# Fitting an antibody Fv to a DUF7660 protein

The surface in question, on the DUF7660 domain-containing protein from Nonomuraea glycinis, is built mostly from helices, with a short loop and the end of the chain alongside. It mixes aliphatic and aromatic side chains with polar ones, many of them acidic.

Target sequence: MDLVTDTERIVTREDLANFVAALAAAADSPEVDEWENNNLPRFLDGLSGWLYGMRGYFVNQGLNEPEQPSWKLVGEMLAAATLYE

Starting Fv: VH: EVQLQESGPSLVKPSQTLSLTCSVTGDSISLRLWSWIRKFPGNKLEYMGYIIPFGQINYHPSLKSRISITRDTSKNQYYLQLNSVTTEDTATYYCASSFKGVWGAGTTVTVSS VL: DIVLTQSPATLSVTPGDSVSLSCRASQSVKERFHWYQQKSHESPRLLIKYISTLLSGIPSRFSGSGSGTDFTLSINSVETEDFGMYFCQQRRLYPYTFGGGTKLEIK

This is the structural model for those sequences.
Amino acid sequence: MDLVTDTERIVTREDLANFVAALAAAADSPEVDEWENNNLPRFLDGLSGWLYGMRGYFVNQGLNEPEQPSWKLVGEMLAAATLYE
Amino acid sequence: EVQLQESGPSLVKPSQTLSLTCSVTGDSISLRLWSWIRKFPGNKLEYMGYIIPFGQINYHPSLKSRISITRDTSKNQYYLQLNSVTTEDTATYYCASSFKGVWGAGTTVTVSS
Amino acid sequence: DIVLTQSPATLSVTPGDSVSLSCRASQSVKERFHWYQQKSHESPRLLIKYISTLLSGIPSRFSGSGSGTDFTLSINSVETEDFGMYFCQQRRLYPYTFGGGTKLEIK
């Protein structure tokens, strides 16, 4: 799956559910070997680290950090958790 | 299979801006974490910063005021810009894929009057 | 910043010897600890990730061990192609840092 392209399609809760299902299918396939964070403890640690650094994500784009996450932002953080350290 | 190649000037004068390009083949830069690392004379390594697919960029705190890392996904390239260089920035500069553990060949940049 | 201290700075050995290289972190890096090799005239390459996981193609004579703050790279029966620089790296807390290196050289 293409994490950037697939997260760009997320608008609704149903879009996010479909994205997460695809991410789960990728995790259950040889594709998971391309993830830096390819086991549950490392994935959750990566997600936590990304959340702590989330202000930087918005600041680097010249944006304000939103008070509430969009469905798209939730998809983006889950995708980032596969790689983030 | 993944290959990285640095390009740019080998000599830069103090106070100028150092600009380097990393060309990537065998993988898409939109899918990975991509880094710049430099090696000083005397074998000291410094992790300068990285960029990930979702636009998050982390820079070494000592470089934060003068470093920029950017990318062009259509060319499969990413870039280092280091402003206001001094002789202390003389080093070999590497681009690297942290996940694959693969580094470019390195490009030596001398900062000299 | 987390400081990684490698020892010894230089290790002179005869091929066939077994050796251990030490790296100590100033605070815990948990499992996010890695070893790189840089031979003369080459770029660094990753040998071992997450303390003990050998990269594909790395000979089984290399092994990594340790936890928390104290880590060891072991080479059982050094071969002539093993001479060069070895660096440890942590990626637990930003900024990510490297050790100062150990030079493995022929006696």

The prefixes H: and L: mark the binder's heavy and light chains, and unprefixed residues belong to the target. Numbering runs sequentially along each chain, not by an antibody scheme. All structures here are computed, and their implications for binding are estimates that no experiment has checked. The starting Fv has no reliable placement on the target.

## Design 1

H:Arg32Lys in CDR-H1 and H:Phe99Trp in CDR-H3 are together predicted to impair binding relative to the start. One keeps a positive charge while giving up the guanidinium group, and the other enlarges an aromatic ring. Neither Fv docks convincingly, so contacts cannot explain the decline.

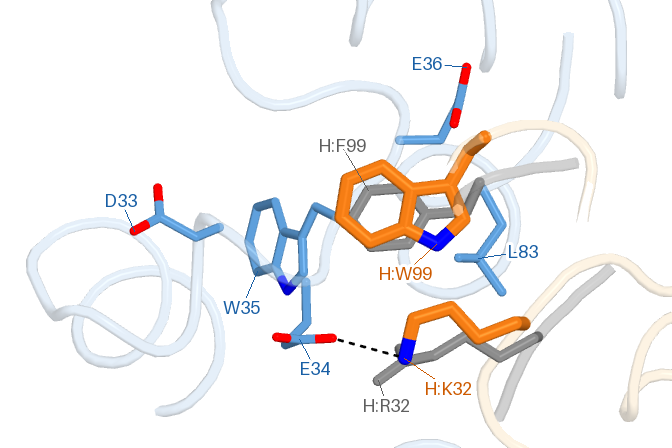
H:Phe99Trp and H:Arg32Lys are shown with old side chains in gray, new ones in orange, and target residues including Glu34, Trp35 and Leu83 in blue. These views use one predicted model apiece and draw its polar contacts as dashes; some don't hold up in repeat predictions, and the text doesn't count them.

## Design 2

With H:Ile57Gly in CDR-H2 and H:Phe99Tyr and H:Lys100Arg in CDR-H3, the Fv underperforms the start in silico. Glycine removes a branched hydrophobic side chain and may loosen its loop, while the other substitutions are conservative. The placement stays uncertain.

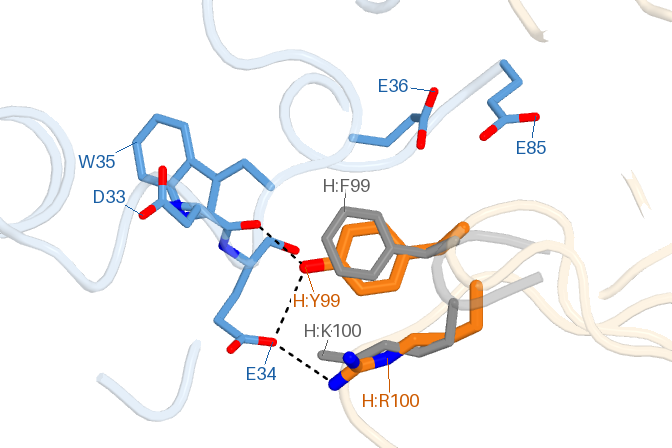
H:Phe99Tyr and H:Lys100Arg appear with target Asp33 through Glu36 and Glu85.

## Design 3

Pairing H:Arg32Tyr in CDR-H1 with H:Ile52Phe in CDR-H2 is predicted to be deleterious. Both add aromatic surface, and the first removes a charge, but in this background the rings produce no well-defined interface.

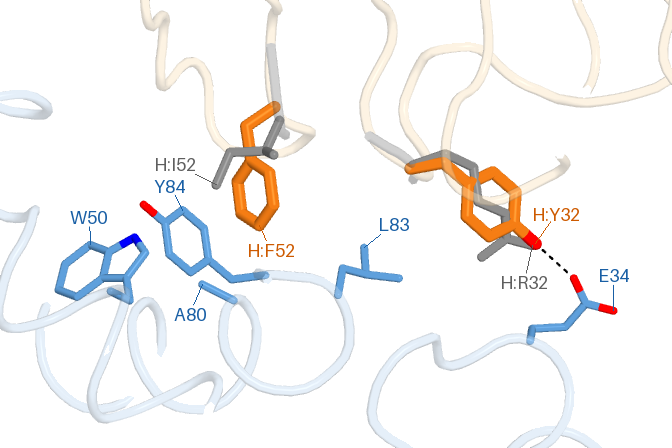
H:Ile52Phe and H:Arg32Tyr are drawn with target Glu34, Trp50, Ala80, Leu83 and Tyr84.

## Design 4

The combination of H:Leu31Tyr in CDR-H1, H:Phe99Arg in CDR-H3 and L:Arg32Lys in CDR-L1 is predicted to be neutral. One loop gains a ring while another trades a ring for a charge. The effects may be small or may cancel, and there are no dependable contacts to consult. The start remains the best design so far.

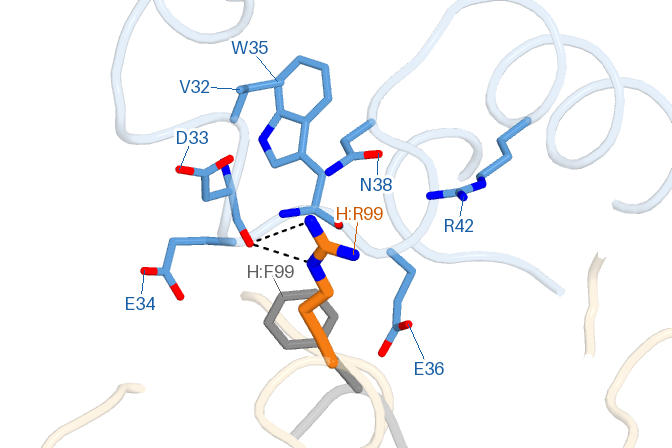
H:Phe99Arg is shown with target Val32 through Glu36, Asn38 and Arg42.

## Design 5

H:Leu31Ile in CDR-H1 plus L:Tyr50Glu in CDR-L2 is predicted to be damaging. Isoleucine only shifts a branch point, whereas glutamate replaces a ring with a negative charge. That charge may suit an acidic target poorly, though no trustworthy pose supports the inference.

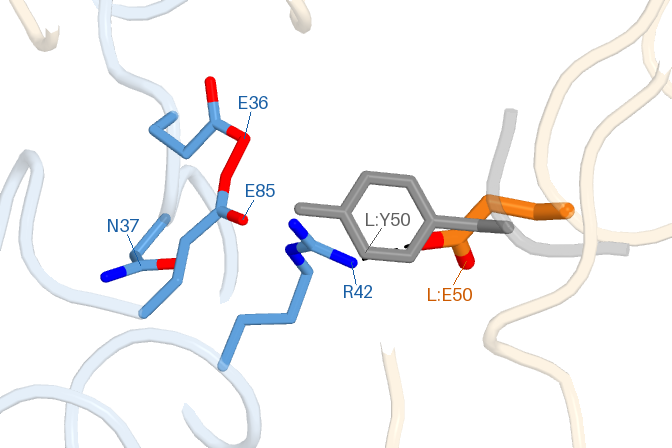
L:Tyr50Glu appears with target Glu36, Asn37, Arg42 and Glu85.

## Design 6

An Fv carrying H:Arg32Trp in CDR-H1, H:Gln56Met in CDR-H2 and L:Arg32Lys in CDR-L1 underperforms in silico. The heavy chain exchanges polar groups for greasier ones, yet the added hydrophobicity does not settle it on the target.

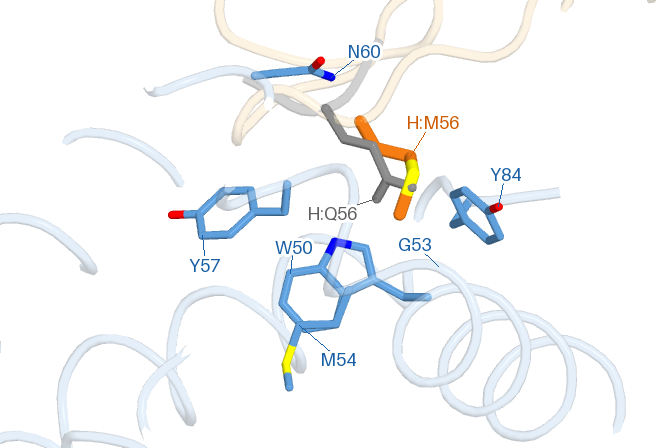
H:Gln56Met is drawn with target Trp50, Gly53, Tyr57, Asn60 and Tyr84.

## Design 7

H:Pro53Gly in CDR-H2 and L:Glu31Asp in CDR-L1 are predicted to impair binding. The first swaps the most constrained backbone for the most flexible, and the second shortens an acidic side chain. A floppier loop could be costly, but the docking is too uncertain to say.

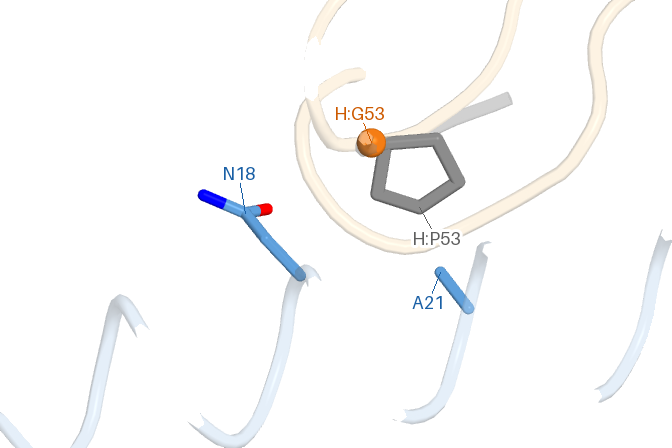
H:Pro53Gly is shown with target Asn18 and Ala21, with the old binder laid onto the new pose.

## Design 8

Introducing H:Gly55Glu in CDR-H2 with H:Phe99Tyr in CDR-H3 is predicted to be deleterious. Glutamate adds negative charge and restricts the backbone, while tyrosine adds a hydroxyl that needs a partner if buried. Without a firm pose, the cause stays open.

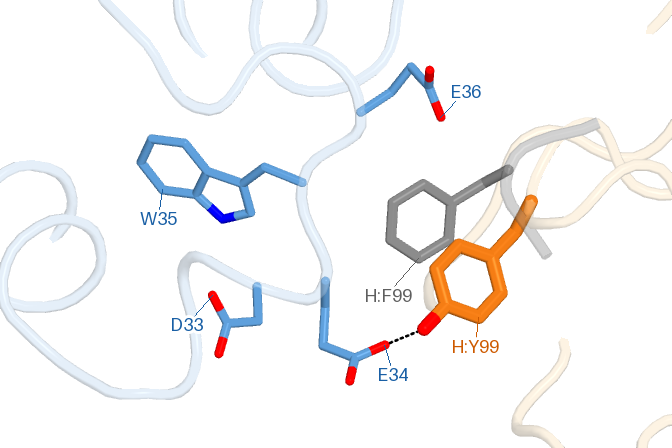
H:Phe99Tyr appears with target Asp33, Glu34, Trp35 and Glu36.

## Design 9

The CDR-H2 pair H:Phe54Asn and H:Gln56Ile underperforms the start in silico. One position goes from aromatic to small and polar, and the other from polar to branched and hydrophobic. No credible interface emerges to separate their effects.

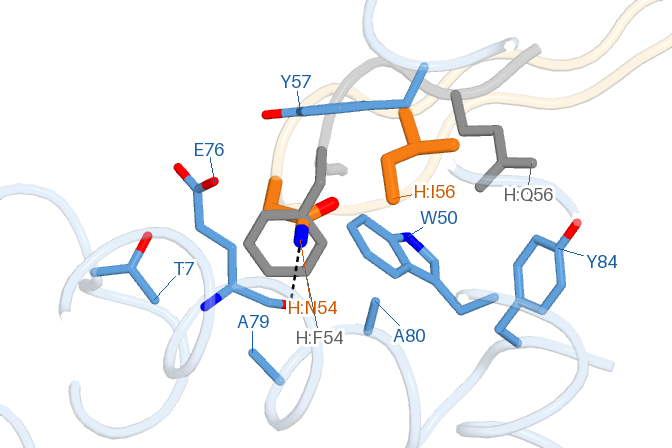
H:Phe54Asn and H:Gln56Ile are drawn with target residues including Trp50, Tyr57, Ala80 and Tyr84.

## Design 10

Together, H:Ser30Tyr in CDR-H1, H:Phe54Asn in CDR-H2 and L:Tyr50Glu in CDR-L2 are predicted to be damaging. A new ring in one loop apparently fails to offset the rings removed from the others. The placement is again unresolved, and the start is still the best design so far.

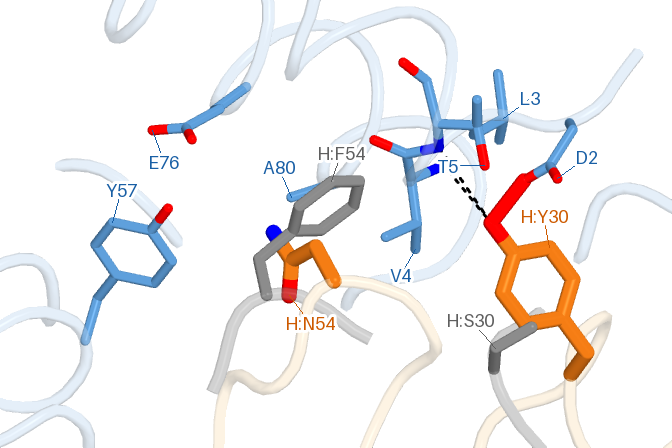
H:Phe54Asn and H:Ser30Tyr are shown with target Asp2 through Thr5, Tyr57, Glu76 and Ala80.

## Design 11

H:Phe99His in CDR-H3 with L:Arg32Trp in CDR-L1 is predicted to impair binding. Histidine is smaller and more polar than phenylalanine, and tryptophan removes a charge that could pair with the target's acids. The model offers no reliable contacts to test either explanation.

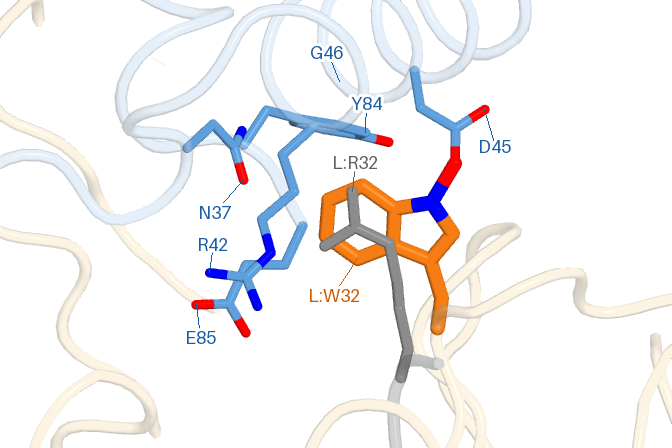
L:Arg32Trp appears with target Asn37, Arg42, Asp45 and Glu85.

## Design 12

H:Leu33Phe in CDR-H1 and H:Ile52Phe in CDR-H2 are predicted to improve binding. The Fv now takes a defined position, with H:Phe33 against Tyr84 and H:Phe52 resting on Ala80 and Leu83. Broad rings plausibly cover this hydrophobic helix end better than the smaller aliphatic side chains do.

H:Ile52Phe also occurs in design 3, so it does not guarantee a gain, and neither substitution is tested alone. Both are carried forward in the new best design so far.

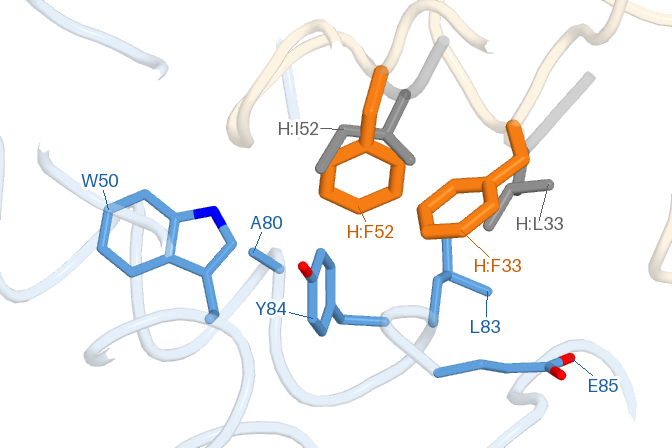
H:Ile52Phe and H:Leu33Phe are drawn with target Trp50, Ala80, Leu83, Tyr84 and Glu85.

## Design 13

Adding L:Lys30Leu in CDR-L1 and L:Tyr96Arg in CDR-L3 is predicted to be advantageous. Their own contacts explain little. L:Leu30 only grazes Asp45, like the lysine before it, and L:Arg96 merely brushes Glu85, whose backbone the tyrosine hydrogen-bonds.

Elsewhere, salt bridges form between L:Arg32 and Glu85 and between L:Arg91 and Glu36. The hydrogen bonds from H:Gln56 to the Gly53 backbone and from L:Tyr50 to Glu85 disappear, as does the packing of H:Ile57 against Asn60. The gain may therefore reflect a shift toward better charge pairing. Both substitutions are kept.

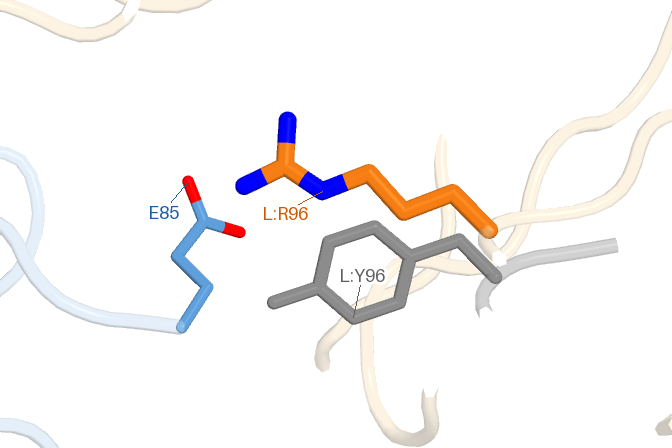
L:Tyr96Arg is shown with target Glu85.

## Design 14

With H:Ile57Thr in CDR-H2 and L:Glu31Asp in CDR-L1, the Fv underperforms design 13 by a wide margin in silico. Locally, little changes: threonine skims Asn60 as isoleucine does, and aspartate keeps the salt bridge to Arg42.

The losses lie along CDR-H2, where H:Pro53 leaves Val4, H:Phe54 leaves Ala80, and the H:Gly55 backbone loses its hydrogen bond to Asn60. Threonine may alter the loop, or the shorter acid may tug the Fv out of position.

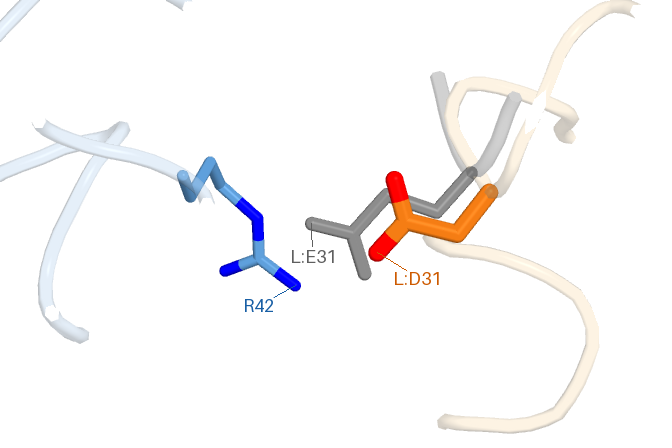
L:Glu31Asp appears with target Arg42.

## Design 15

H:Lys100His in CDR-H3 and L:Glu31Trp in CDR-L1 are predicted to be tolerated, with no clear gain. The salt bridges from H:Lys100 to Glu34 and from L:Glu31 to Arg42 both vanish. Histidine finds no lasting partner, while tryptophan lies against Asp45.

L:Arg32 trades hydrogen bonds to Asn37 and the Arg42 backbone for one to the Glu85 backbone. H:Phe33 gains packing with Glu85, H:Gln56 loses it with Tyr84, and L:Lys49 comes near the like-charged Arg42. The lost bridges seem replaceable, but design 13 remains the best design so far.

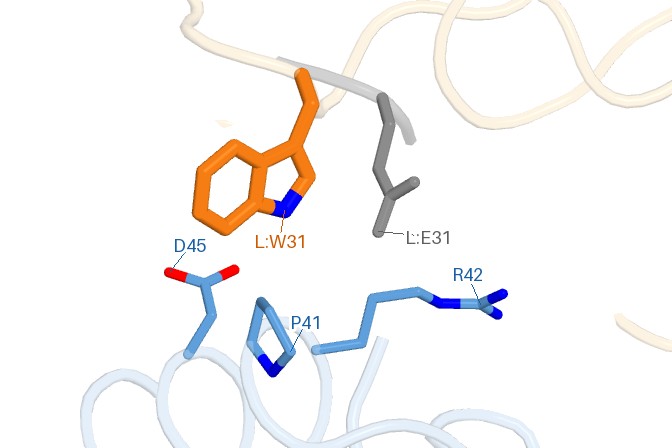
L:Glu31Trp is drawn with target Pro41, Arg42 and Asp45.

## Design 16

Combining H:Phe54Ile in CDR-H2, H:Lys100Asn in CDR-H3 and L:Arg32Glu in CDR-L1 is predicted to be severely damaging, and the defined pose is lost. Before the change, H:Phe54 nestles among Val4, Glu76, Ala79 and Ala80, with its backbone hydrogen-bonded to Trp50, and H:Lys100 pairs with Glu34. L:Arg32 forms salt bridges with Asp45 and Glu85 and hydrogen-bonds to Asn37 and the Arg42 backbone, despite lying against that residue's positive side chain.

Glutamate here would probably repel those acids, and isoleucine may underfill the ring's space. Design 15 suggests that the lysine matters less, though the effects are not isolated.

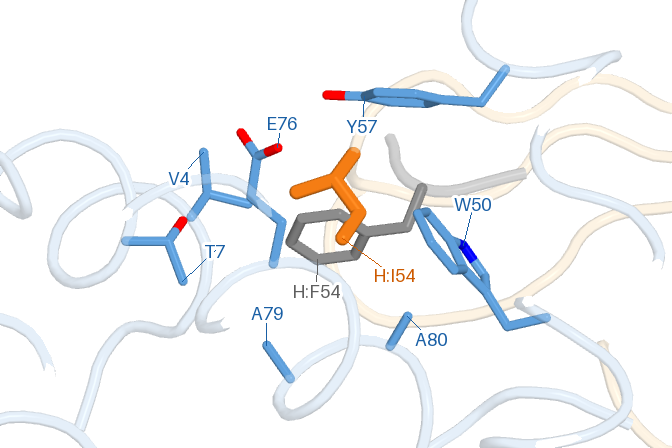
H:Phe54Ile is shown with target residues including Val4, Trp50, Glu76, Ala79 and Ala80.

## Design 17

H:Phe33Leu in CDR-H1, H:Asn58Ser in CDR-H2 and L:Glu31Asp in CDR-L1 are predicted to impair binding greatly. In design 13, H:Phe33 presses on Tyr84, H:Asn58 just reaches Asn60, and L:Glu31 pairs with Arg42, whereas the new Fv has no dependable placement.

This fits an anchoring role for H:Phe33. However, L:Glu31Asp also accompanies the large drop in design 14, so the reversion cannot take sole blame.

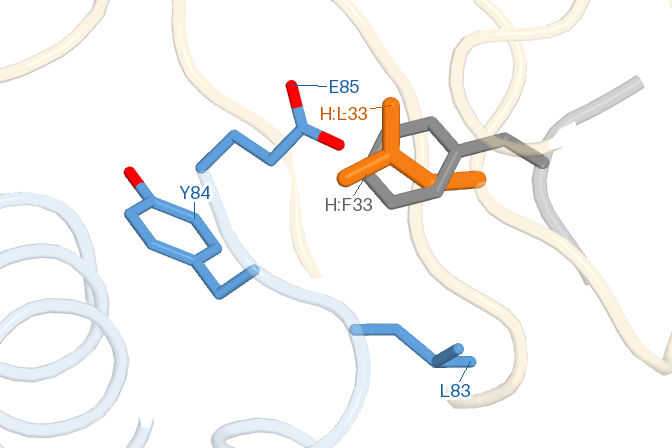
H:Phe33Leu appears with target Leu83, Tyr84 and Glu85.

## Design 18

With H:Leu31Arg and H:Arg32Tyr in CDR-H1 and H:Pro53Ile in CDR-H2, the Fv far outperforms design 13 in silico. Where leucine only grazes Val4 and Leu83, H:Arg31 lies against Leu83, presumably through its aliphatic stem. H:Tyr32 replaces a salt bridge to Glu34 with a hydrogen bond to that residue's backbone, and rests against both Glu34 and Leu83. H:Ile53 keeps proline's contact with Val4 and extends to Leu3 and Ala80.

Nearby, H:Phe33 gains Glu85, H:Phe52 gains Trp50, and H:Phe54 exchanges Ala80 for Thr7, while H:Gln56 loses its hydrogen bond and packing with Tyr84. Fuller coverage of the hydrophobic patch is a likely reason for the gain, and all three substitutions are kept. H:Tyr32 and H:Phe52 are the same pair that underperforms in design 3, so their value appears to depend on the surrounding sequence.

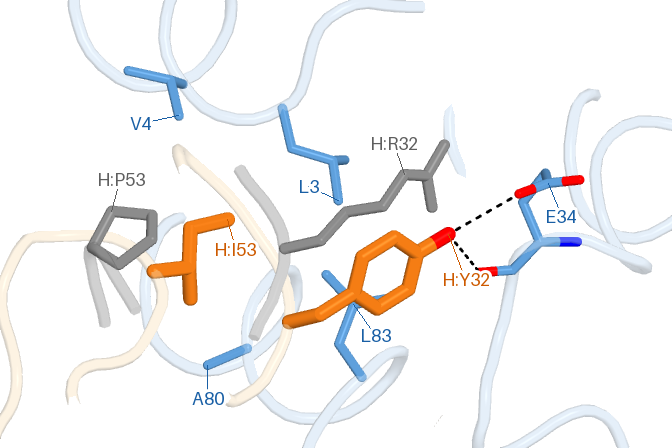
H:Pro53Ile and H:Arg32Tyr are drawn with target Leu3, Val4, Glu34, Ala80 and Leu83.

## The resulting Fv

Design 18 is the best overall and far outperforms the start in silico, although its modeled interface carries only moderate confidence. It contains H:Leu31Arg, H:Arg32Tyr, H:Leu33Phe, H:Ile52Phe, H:Pro53Ile, L:Lys30Leu and L:Tyr96Arg.

Final Fv: VH: EVQLQESGPSLVKPSQTLSLTCSVTGDSISRYFWSWIRKFPGNKLEYMGYIFIFGQINYHPSLKSRISITRDTSKNQYYLQLNSVTTEDTATYYCASSFKGVWGAGTTVTVSS VL: DIVLTQSPATLSVTPGDSVSLSCRASQSVLERFHWYQQKSHESPRLLIKYISTLLSGIPSRFSGSGSGTDFTLSINSVETEDFGMYFCQQRRLYPRTFGGGTKLEIK

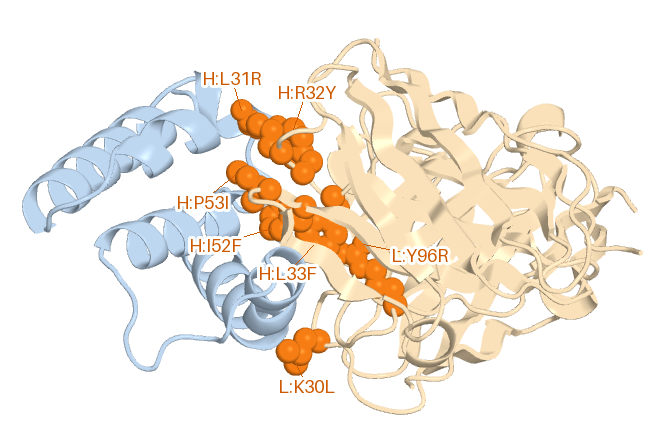
The whole final complex shows the target in pale blue, the binder in pale orange, and side chains that differ from the start as orange spheres.

## What this target wants

The predictions favor large hydrophobic side chains over the helical patch. Aromatic H:Phe33 and H:Phe52 together cover Trp50, Ala80, Leu83 and Tyr84, branched H:Ile53 reaches Leu3 and Val4, and H:Phe54 fits among Val4, Thr7, Tyr57, Glu76 and Ala79. At the edge, long or aromatic side chains with polar tips, H:Arg31 and H:Tyr32, suit Leu83 and Glu34. H:Gly55 through H:Ile57 add packing and hydrogen bonds along the helix that runs to Asn60.

Around the acidic residues, the predictions favor positive charge and hydrogen-bond donors. In the final model, L:Arg32 pairs with Asp45, L:Arg91 and L:Arg96 form salt bridges with Glu85, and L:Tyr50 hydrogen-bonds to Glu36. H:Ser98 and the H:Phe99 backbone also bond to Glu85, while H:Phe99 lies along Glu34 through Glu36.

The predictions disfavor removing the rings of H:Phe33 or H:Phe54, putting acids in place of L:Arg32 or L:Tyr50, and shortening H:Ile57 or L:Glu31, and no design that replaces H:Phe99 gains anything. Each of these substitutions is tested only alongside others, so the cautions are inferences. Overall, the models favor a well-filled aromatic center on the heavy chain, with light-chain arginines facing the target's acids.